Sequence edits in a minibinder designed against a bacterial DUF427 domain-containing protein

The starting design is an 86-residue helical minibinder that rests its last helix and short C-terminal tail against a bacterial DUF427 domain-containing protein. All structures and binding effects described here come from computational prediction, not from laboratory measurement.

Target sequence: MSVTQTGSNSGPGYVKQKAHTLTLEPVPQRIRVIINGETVADTKRALELTESNCPPRYYFPRTDVRNVGLTTSATDTYCPFKGTASYWAFTVGDRVAEDAAWSYEEPYDEMLSIKGYFCFYDERVDEVIVGDSN

Starting binder sequence: GLSEEEKNKLWDEFIDYVIEEEKLREKYTDEEIKKILPFPKPFYDEGEIDIFSLVFDSIRDEKTLKKLKKMSYEEAVFFILYYLFP

In silico complex, binder last:
């Protein structure tokens, strides 16, 4: 049997921008995202990504994000550390949250832990709740 | 390495270049633009992201460029990495 070896899929940022660090840590607390009074994401398995000099962001496993009213966007962006982000809109009742979340469907090797995870712009959702409410 | 003031000046000149280049592309070829519009001197510090290449390759809409122009170099790097290309 013949096997063709492929090289690593490493982000060029790790070579060119060595002082910029990215770390991923599990978040044990429950995190929910609310749009138009409805929970669109609810997880106890978030990953917290912290980049140098940036506030942290929470990445939600795909399976903990509701897919009803979820549509792809033509918007794509590129990060030299993570790869190409795909963007998503959420429709909840009469509210459309355009490009409210992104995901890396084919991330660089360094970010494989967030492959297919969703991350939200806080300003494009109605609420982000960390921890259980009373 | 460059001082923060020098970086801010080069950043401002670079954004002006990108804005003007986009306007000129409506009428001129790349070869013609090189003769009309001098390319600003790039700078790179060890361990810093090459934000100039990222902007040059990926950010061409006038609204975003004008917003970036109002920012210092340090502010723009944060905005690009945290908001535009998260």
């Amino acid at each position: 049997m013949s096997v063709t070896q492929t090289g690593s899929n490493s982000g060029p940022g790790y070579v060119k921008q060595k002082a910029h660090t990215l770390t991923l840590e599990p978040v044990p607390q429950r995190i929910r995202v609310i749009i138009n009074g409805e929970t669109v994401a609810d997880t106890k398995r978030a990953l917290e990504l912290t980049e140098s000099n940036c506030p942290p962001r929470y990445y939600f496993p795909r399976t903990d994000v509701r897919n009803v009213g979820l549509t792809t966007s033509a918007t794509d962006t590129y990060c030299p550390f993570k790869g190409t982000a795909s963007y998503w809109a959420f429709t909840v009742g009469d509210r459309v949250a355009e490009d409210a979340a992104w995901s890396y469907e084919e991330p660089y090797d360094e970010m494989l832990s967030i492959k297919g995870y969703f991350c939200f712009y806080d300003e494009r959702v109605d609420e982000v709740i960390v921890g259980d409410s009373n | 390495g460059l001082s923060e003031e020098e970086k801010n000046k080069l950043w401002d000149e670079f954004i002006d270049y990108v804005i003007e280049e986009e306007k000129l592309r409506e009428k001129y070829t790349d070869e013609e633009i090189k003769k009309i519009l001098p390319f600003p001197k790039p700078f790179y510090d060890e361990g810093e992201i090459d934000i100039f290449s990222l902007v040059f390759d990926s950010i061409r809409d006038e609204k975003t460029l004008k917003k970036l122009k109002k920012m210092s170099y340090e502010e723009a790097v944060f905005f690009i990495l945290y908001y535009l290309f998260p």

On that helix, binder Phe78 and Tyr82 lie against target Cys54 and Pro55, and in the tail, binder Phe85 and Pro86 meet target Thr77 and Trp102, respectively. Binder Ile49 reaches target Gln17 from a separate loop. Each mutant is made from, and compared with, the best binder so far, called the reference.

The first mutant changes phenylalanine 85 to serine, removing the ring that rests on target Thr77. In a word, predicted binding is worse. The mutant cannot be placed reliably on the target, perhaps because a small polar side chain offers too little packing surface.

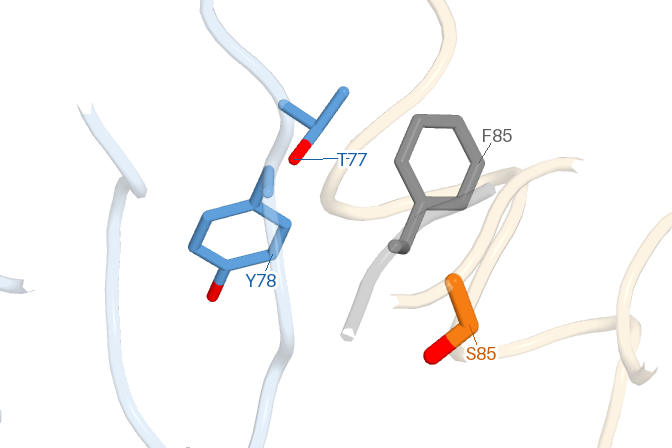
Phenylalanine 85 to serine near target Thr77 and Tyr78, with the old side chain gray, the new one orange and target residues blue. Here and below, any dashes link polar atoms that lie close in one sampled model; only those that persist from model to model count as bonds in the text.

The next mutant changes glutamate 48 to serine, phenylalanine 78 to glutamine, leucine 84 to asparagine and phenylalanine 85 to glutamine. The phenylalanines cover target Cys54, Pro55 and Thr77, while the other two residues make only glancing contact. Taken as a set, these edits appear to disfavor binding in the model. No dependable binding arrangement emerges, plausibly because three hydrophobic side chains become polar amides.

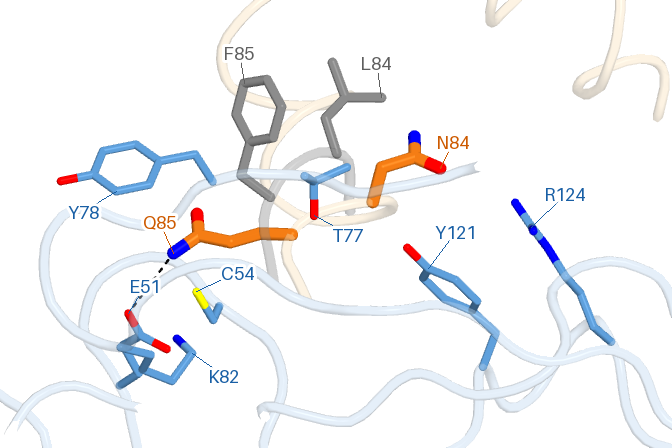
Phenylalanine 85 to glutamine and leucine 84 to asparagine, with target Thr77, Tyr78 and Lys82.

Another mutant combines glycine 47 to aspartate, glutamate 48 to methionine, leucine 81 to valine and proline 86 to tyrosine. Only the proline is closely engaged, lying on target Trp102 with backbone hydrogen bonds to target Lys82 and Tyr104. So edited, the binder is expected to bind less strongly. Its placement is uncertain, and a disturbed tail is one possible cause.

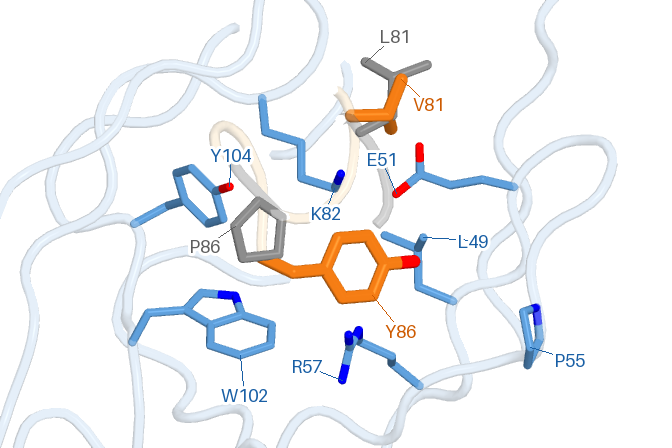
Proline 86 to tyrosine and leucine 81 to valine, overlaid on the reference pose, with target Lys82, Trp102 and Tyr104.

Glycine 47 to alanine, leucine 54 to proline, tyrosine 82 to leucine and proline 86 to leucine come next. Binder Gly47 and Leu54 skim the target, whereas Tyr82 and Pro86 engage target Arg57 and Trp102, respectively. The computed binding verdict is unfavorable, with no well-defined complex. Proline may distort the helix at position 54, although either leucine could also be responsible.

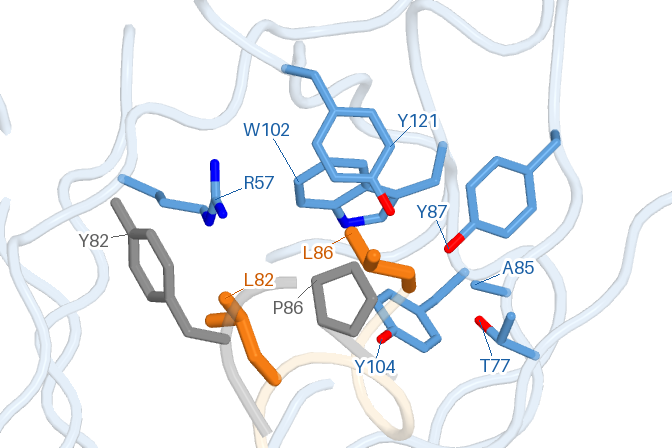
Proline 86 to leucine and tyrosine 82 to leucine, overlaid on the reference pose, with target Arg57 and Trp102.

A C-terminal set changes leucine 81 to glutamine, tyrosine 83 to tryptophan, phenylalanine 85 to isoleucine and proline 86 to serine. Besides the tail contacts, this involves a light touch on target His20 and the backbone hydrogen bond between binder Tyr83 and target Tyr121. The one-word summary of the prediction is worse. Without a trustworthy pose, the cause cannot be assigned.

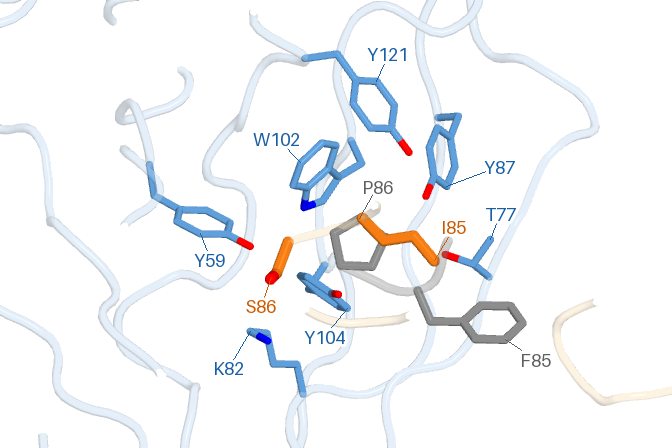
Proline 86 to serine and phenylalanine 85 to isoleucine, with target Thr77, Trp102 and Tyr104.

The following mutant carries glutamate 48 to glutamine, phenylalanine 78 to serine, tyrosine 82 to methionine and proline 86 to arginine. It replaces both rings over target Cys54 and Pro55, along with the proline on target Trp102. Together, the edits appear to weaken modelled binding. The binder finds no clear position, and one possible contributor is repulsion between the new arginine and target Lys82.

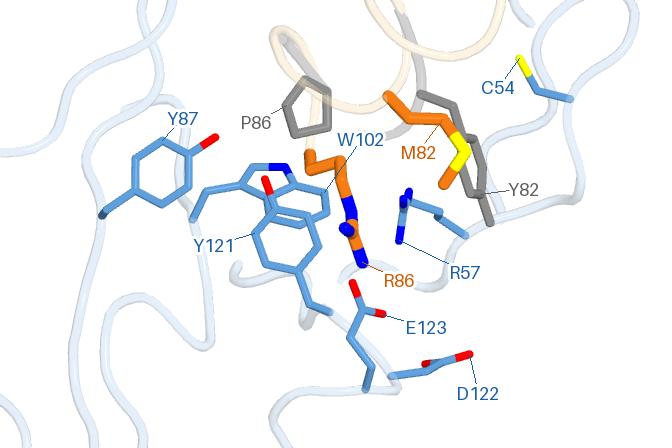
Proline 86 to arginine and tyrosine 82 to methionine, overlaid on the reference pose, with target Cys54, Arg57 and Trp102.

Proline 86 to tryptophan alters only the terminal residue, which meets target Lys82, Trp102 and Tyr104. With this edit, the binder is predicted to hold the target less strongly, and its pose is unresolved. The compact, rigid proline probably fits against target Trp102 while orienting the backbone for hydrogen bonding, which a bulky indole may not do.

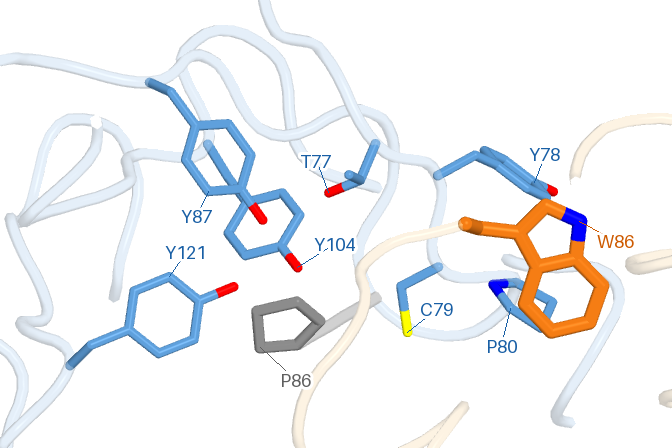
Proline 86 to tryptophan, overlaid on the reference pose, with target Thr77, Tyr87 and Tyr104.

Glutamate 48 to isoleucine is paired with leucine 54 to glycine. The glutamate brushes target Lys16 and Gln17, and the leucine brushes target Tyr78. For this pair, the predicted verdict is unfavorable. No reliable complex results, which such faint contacts do not explain, though glycine may loosen its helix.

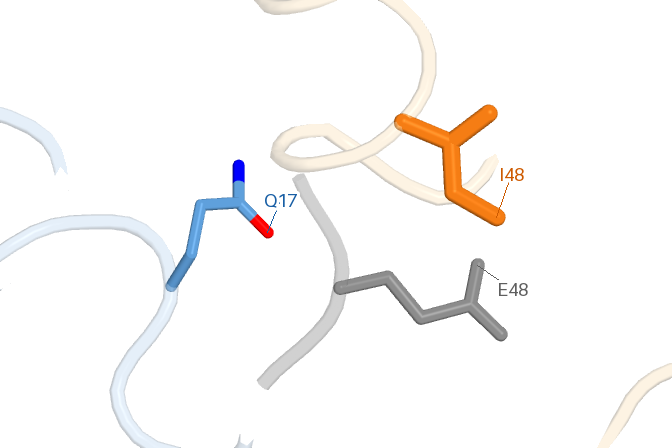
Glutamate 48 to isoleucine, overlaid on the reference pose, with target Gln17.

The next set is glycine 47 to aspartate, threonine 64 to aspartate, phenylalanine 78 to lysine and tyrosine 82 to lysine. The first two residues have little or no target contact, while the rings cover target Cys54 and Pro55. In a word, the predicted effect is neutral, and the starting design remains the reference. Binder Lys78 has no steady partner, but binder Lys82 forms a salt bridge with target Glu123 and lies along target Tyr121. Binder Asp57 also pairs with target Lys16, so new charge interactions may offset the lost aromatic packing.

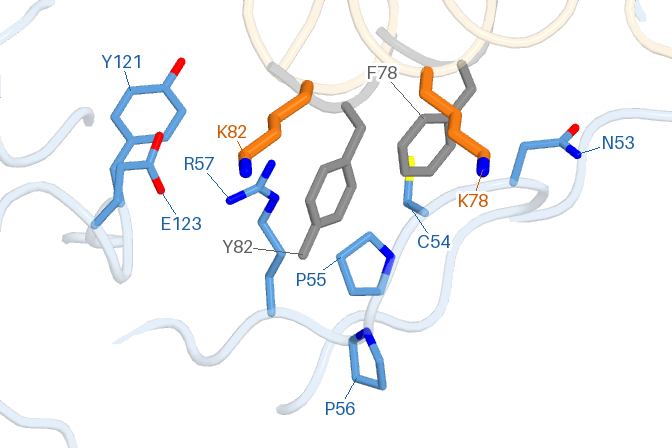
Tyrosine 82 to lysine and phenylalanine 78 to lysine, with target Cys54, Pro55, Tyr121 and Glu123.

Leucine 81 to phenylalanine changes a residue of the last helix that only grazes target His20. Taken on its own, the edit appears to favor binding in the model, and this mutant becomes the reference. The new ring packs against target His20 and target Phe81, suggesting that a larger, flat side chain fills space that leucine leaves open. Binder Leu54 now meets target Gln17 and binder Asp57 pairs with target Lys16, although binder Tyr83 loses its backbone hydrogen bond.

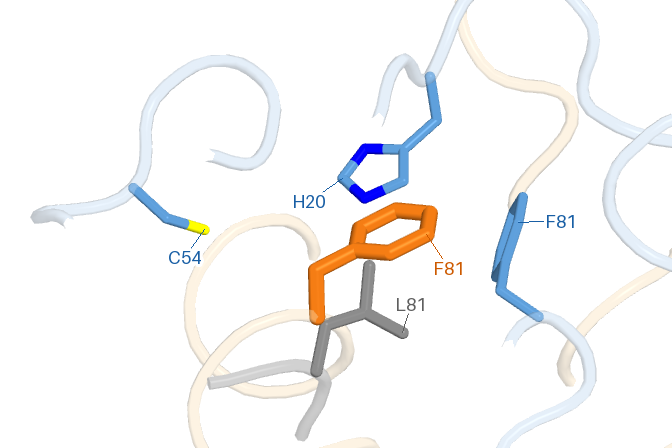
Leucine 81 to phenylalanine, with target His20, Cys54 and Phe81.

On this background, glutamate 48 to leucine accompanies tyrosine 83 to isoleucine. The glutamate scarcely reaches target Ala19, and the tyrosine has no persistent target contact. Edited this way, the binder is expected to bind far less strongly. It has no credible pose, and the old contacts do not account for so large a loss. Either residue may help maintain the binder's own shape.

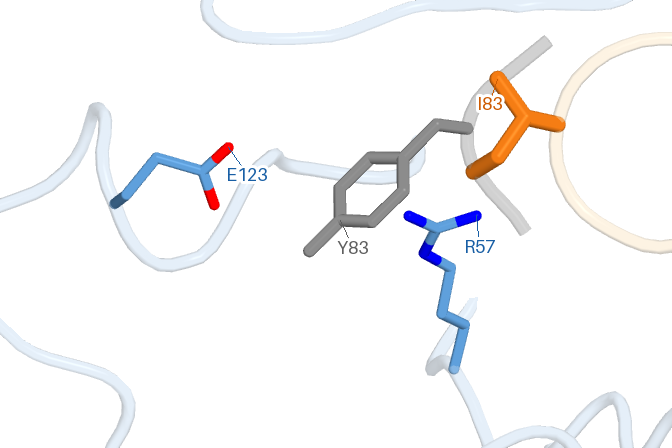
Tyrosine 83 to isoleucine, overlaid on the reference pose, with target Arg57 and Glu123.

Another mutant changes tyrosine 44 to asparagine, serine 58 to asparagine, phenylalanine 78 to alanine and tyrosine 82 to lysine. Binder Tyr44 has no steady target partner, Ser58 skims target Tyr78, and the other two cover target Cys54 and Pro55. The computed verdict is strongly unfavorable, and the binder's position is undetermined. Lysine at 82 was tolerated in different company, so the combined removal of three rings may be what matters.

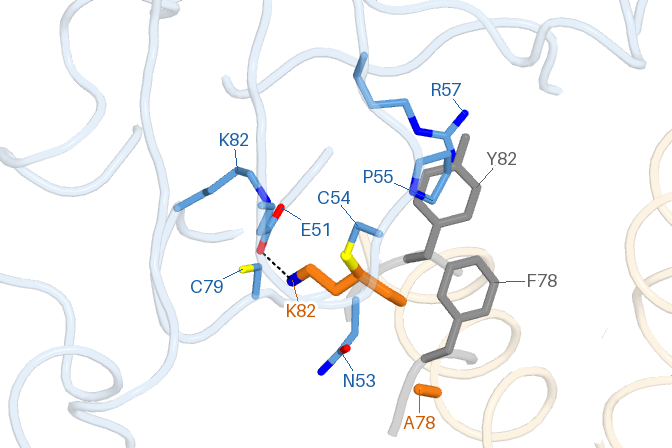
Tyrosine 82 to lysine and phenylalanine 78 to alanine, with target Cys54, Pro55 and Arg57.

Serine 58 to tyrosine is combined with phenylalanine 85 to methionine. In the reference, the serine just reaches target Tyr78, and the phenylalanine lies on target Cys79 and Pro80. Summed up in a word, predicted binding is better, and both edits are carried forward. Binder Tyr58 packs against target Tyr78 and Pro80, while binder Met85 keeps the phenylalanine's packing partners but not its backbone hydrogen bond to target Lys82. Broader hydrophobic coverage around target Pro80 is a likely reason, though neither edit is tested alone.

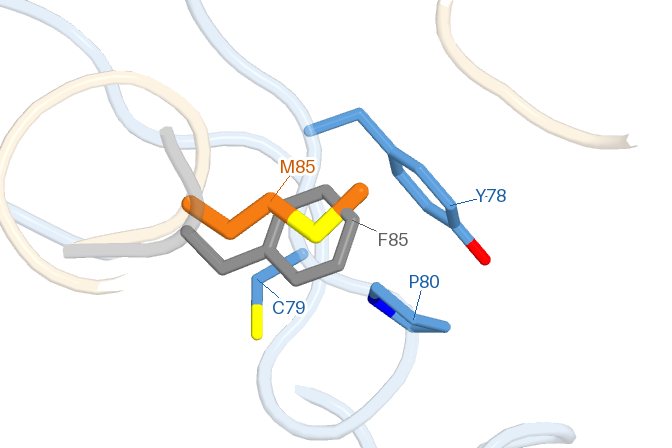
Phenylalanine 85 to methionine, with target Tyr78, Cys79 and Pro80.

The next mutant carries isoleucine 49 to leucine, leucine 54 to glutamate, phenylalanine 79 to tyrosine and phenylalanine 81 to asparagine. Between them, binder Ile49, Leu54 and Phe81 cover target Gln17, His20 and Asn53, while binder Phe79 has no lasting target contact. As a group, the edits appear to disfavor predicted binding. Binder Leu49 and Tyr79 are unengaged, Glu54 only grazes target Pro80, and binder Asn81 meets target Asn53 and Cys54 but not His20. Uncovering target Gln17 and His20 probably contributes.

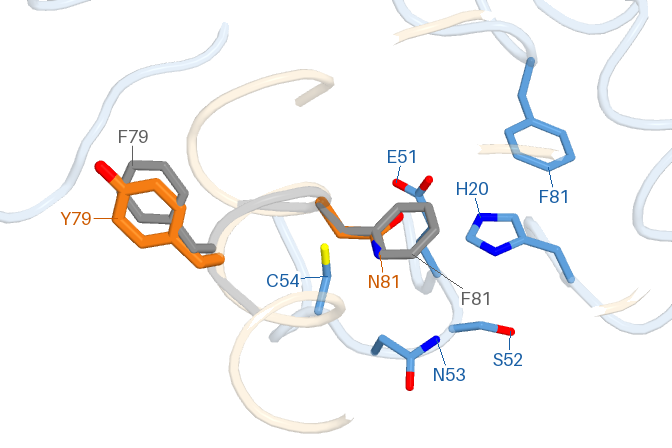
Phenylalanine 81 to asparagine and phenylalanine 79 to tyrosine, with target His20, Asn53 and Cys54.

Glutamate 21 to alanine, phenylalanine 43 to tyrosine, glycine 47 to aspartate and tyrosine 82 to lysine follow. Only binder Tyr82 is closely engaged, touching target Pro55, Arg57, Tyr121 and Glu123. With these edits, the binder is predicted to bind more strongly, and it becomes the reference. Binder Lys82 forms a salt bridge with target Glu123 and backbone hydrogen bonds with target Arg57 and Tyr121. Elsewhere, binder Ser53 hydrogen bonds to target Gln17 and binder Leu54 meets target Phe81. The charge pair may help, but the mixed history of this lysine suggests that context matters.

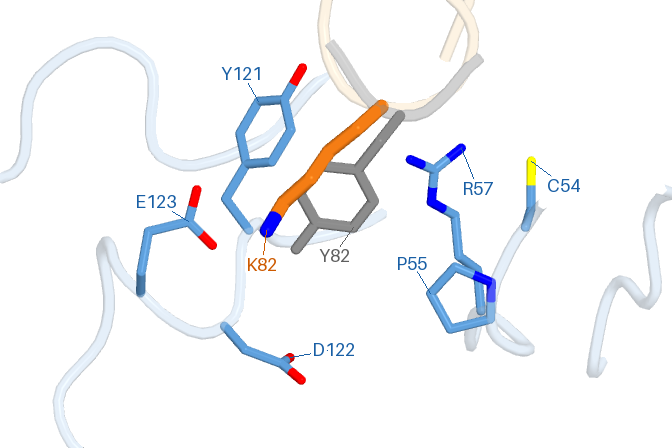
Tyrosine 82 to lysine, with target Arg57, Tyr121 and Glu123.

A further mutant changes asparagine 8 to aspartate, tyrosine 17 to lysine, phenylalanine 52 to tyrosine and lysine 82 to tyrosine. Of the old residues, only the lysine has steady target contacts, including its salt bridge. The modelled binding verdict is favorable, and all four edits are kept. Binder Tyr82 retains both backbone hydrogen bonds, spreads over target Pro55, Arg57 and Tyr121, and hydrogen bonds to target Glu123. Binder Ile49 also gains contact with target Phe81. Since exchanges in both directions at binder position 82 accompany gains, the edits away from the interface may contribute in ways the contacts do not reveal.

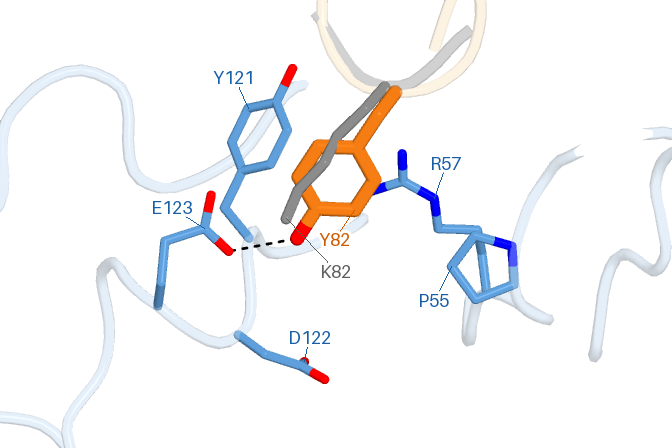
Lysine 82 to tyrosine, with target Pro55, Arg57, Tyr121 and Glu123.

This last mutant is the best design overall, with a confidently modelled interface and far better predicted binding than the starting design.

Final binder sequence: GLSEEEKDKLWDEFIDKVIEAEKLREKYTDEEIKKILPFPKPYYDEDEIDIYSLVFDYIRDEKTLKKLKKMSYEEAVFFIFYYLMP

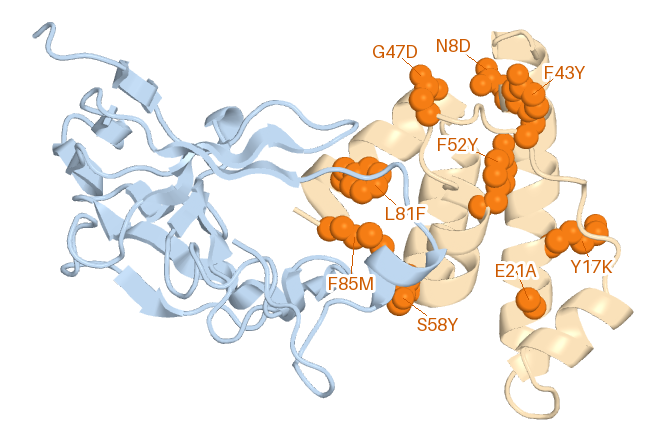
The final complex, with the target pale blue, the binder pale orange and side chains that differ from the start as orange spheres.

The predictions favor a binder that lays hydrophobic side chains across this target's loops and strands. The clearest preferences, each supported by a single edit, are phenylalanine at binder position 81 beside target His20, proline at 86 against target Trp102, and a sizeable nonpolar residue at 85, where methionine also serves. Tyrosine at binder position 58 extends the packing over target Tyr78 and Pro80. Binder position 82 can take tyrosine or, in some contexts, lysine, both able to lie along target Tyr121 and offer a polar tip to target Glu123. Binder Ile49 and Leu54 cover target Phe81, and binder Asp57 complements target Lys16.

The predictions argue against replacing binder Pro86 or putting a small polar residue at 85. On the weaker evidence of combined edits, they also discourage polar amides at binder position 81, glycine, proline or glutamate at 54, and replacement of binder Glu48 or Tyr83, even where these two seem to touch the target very little.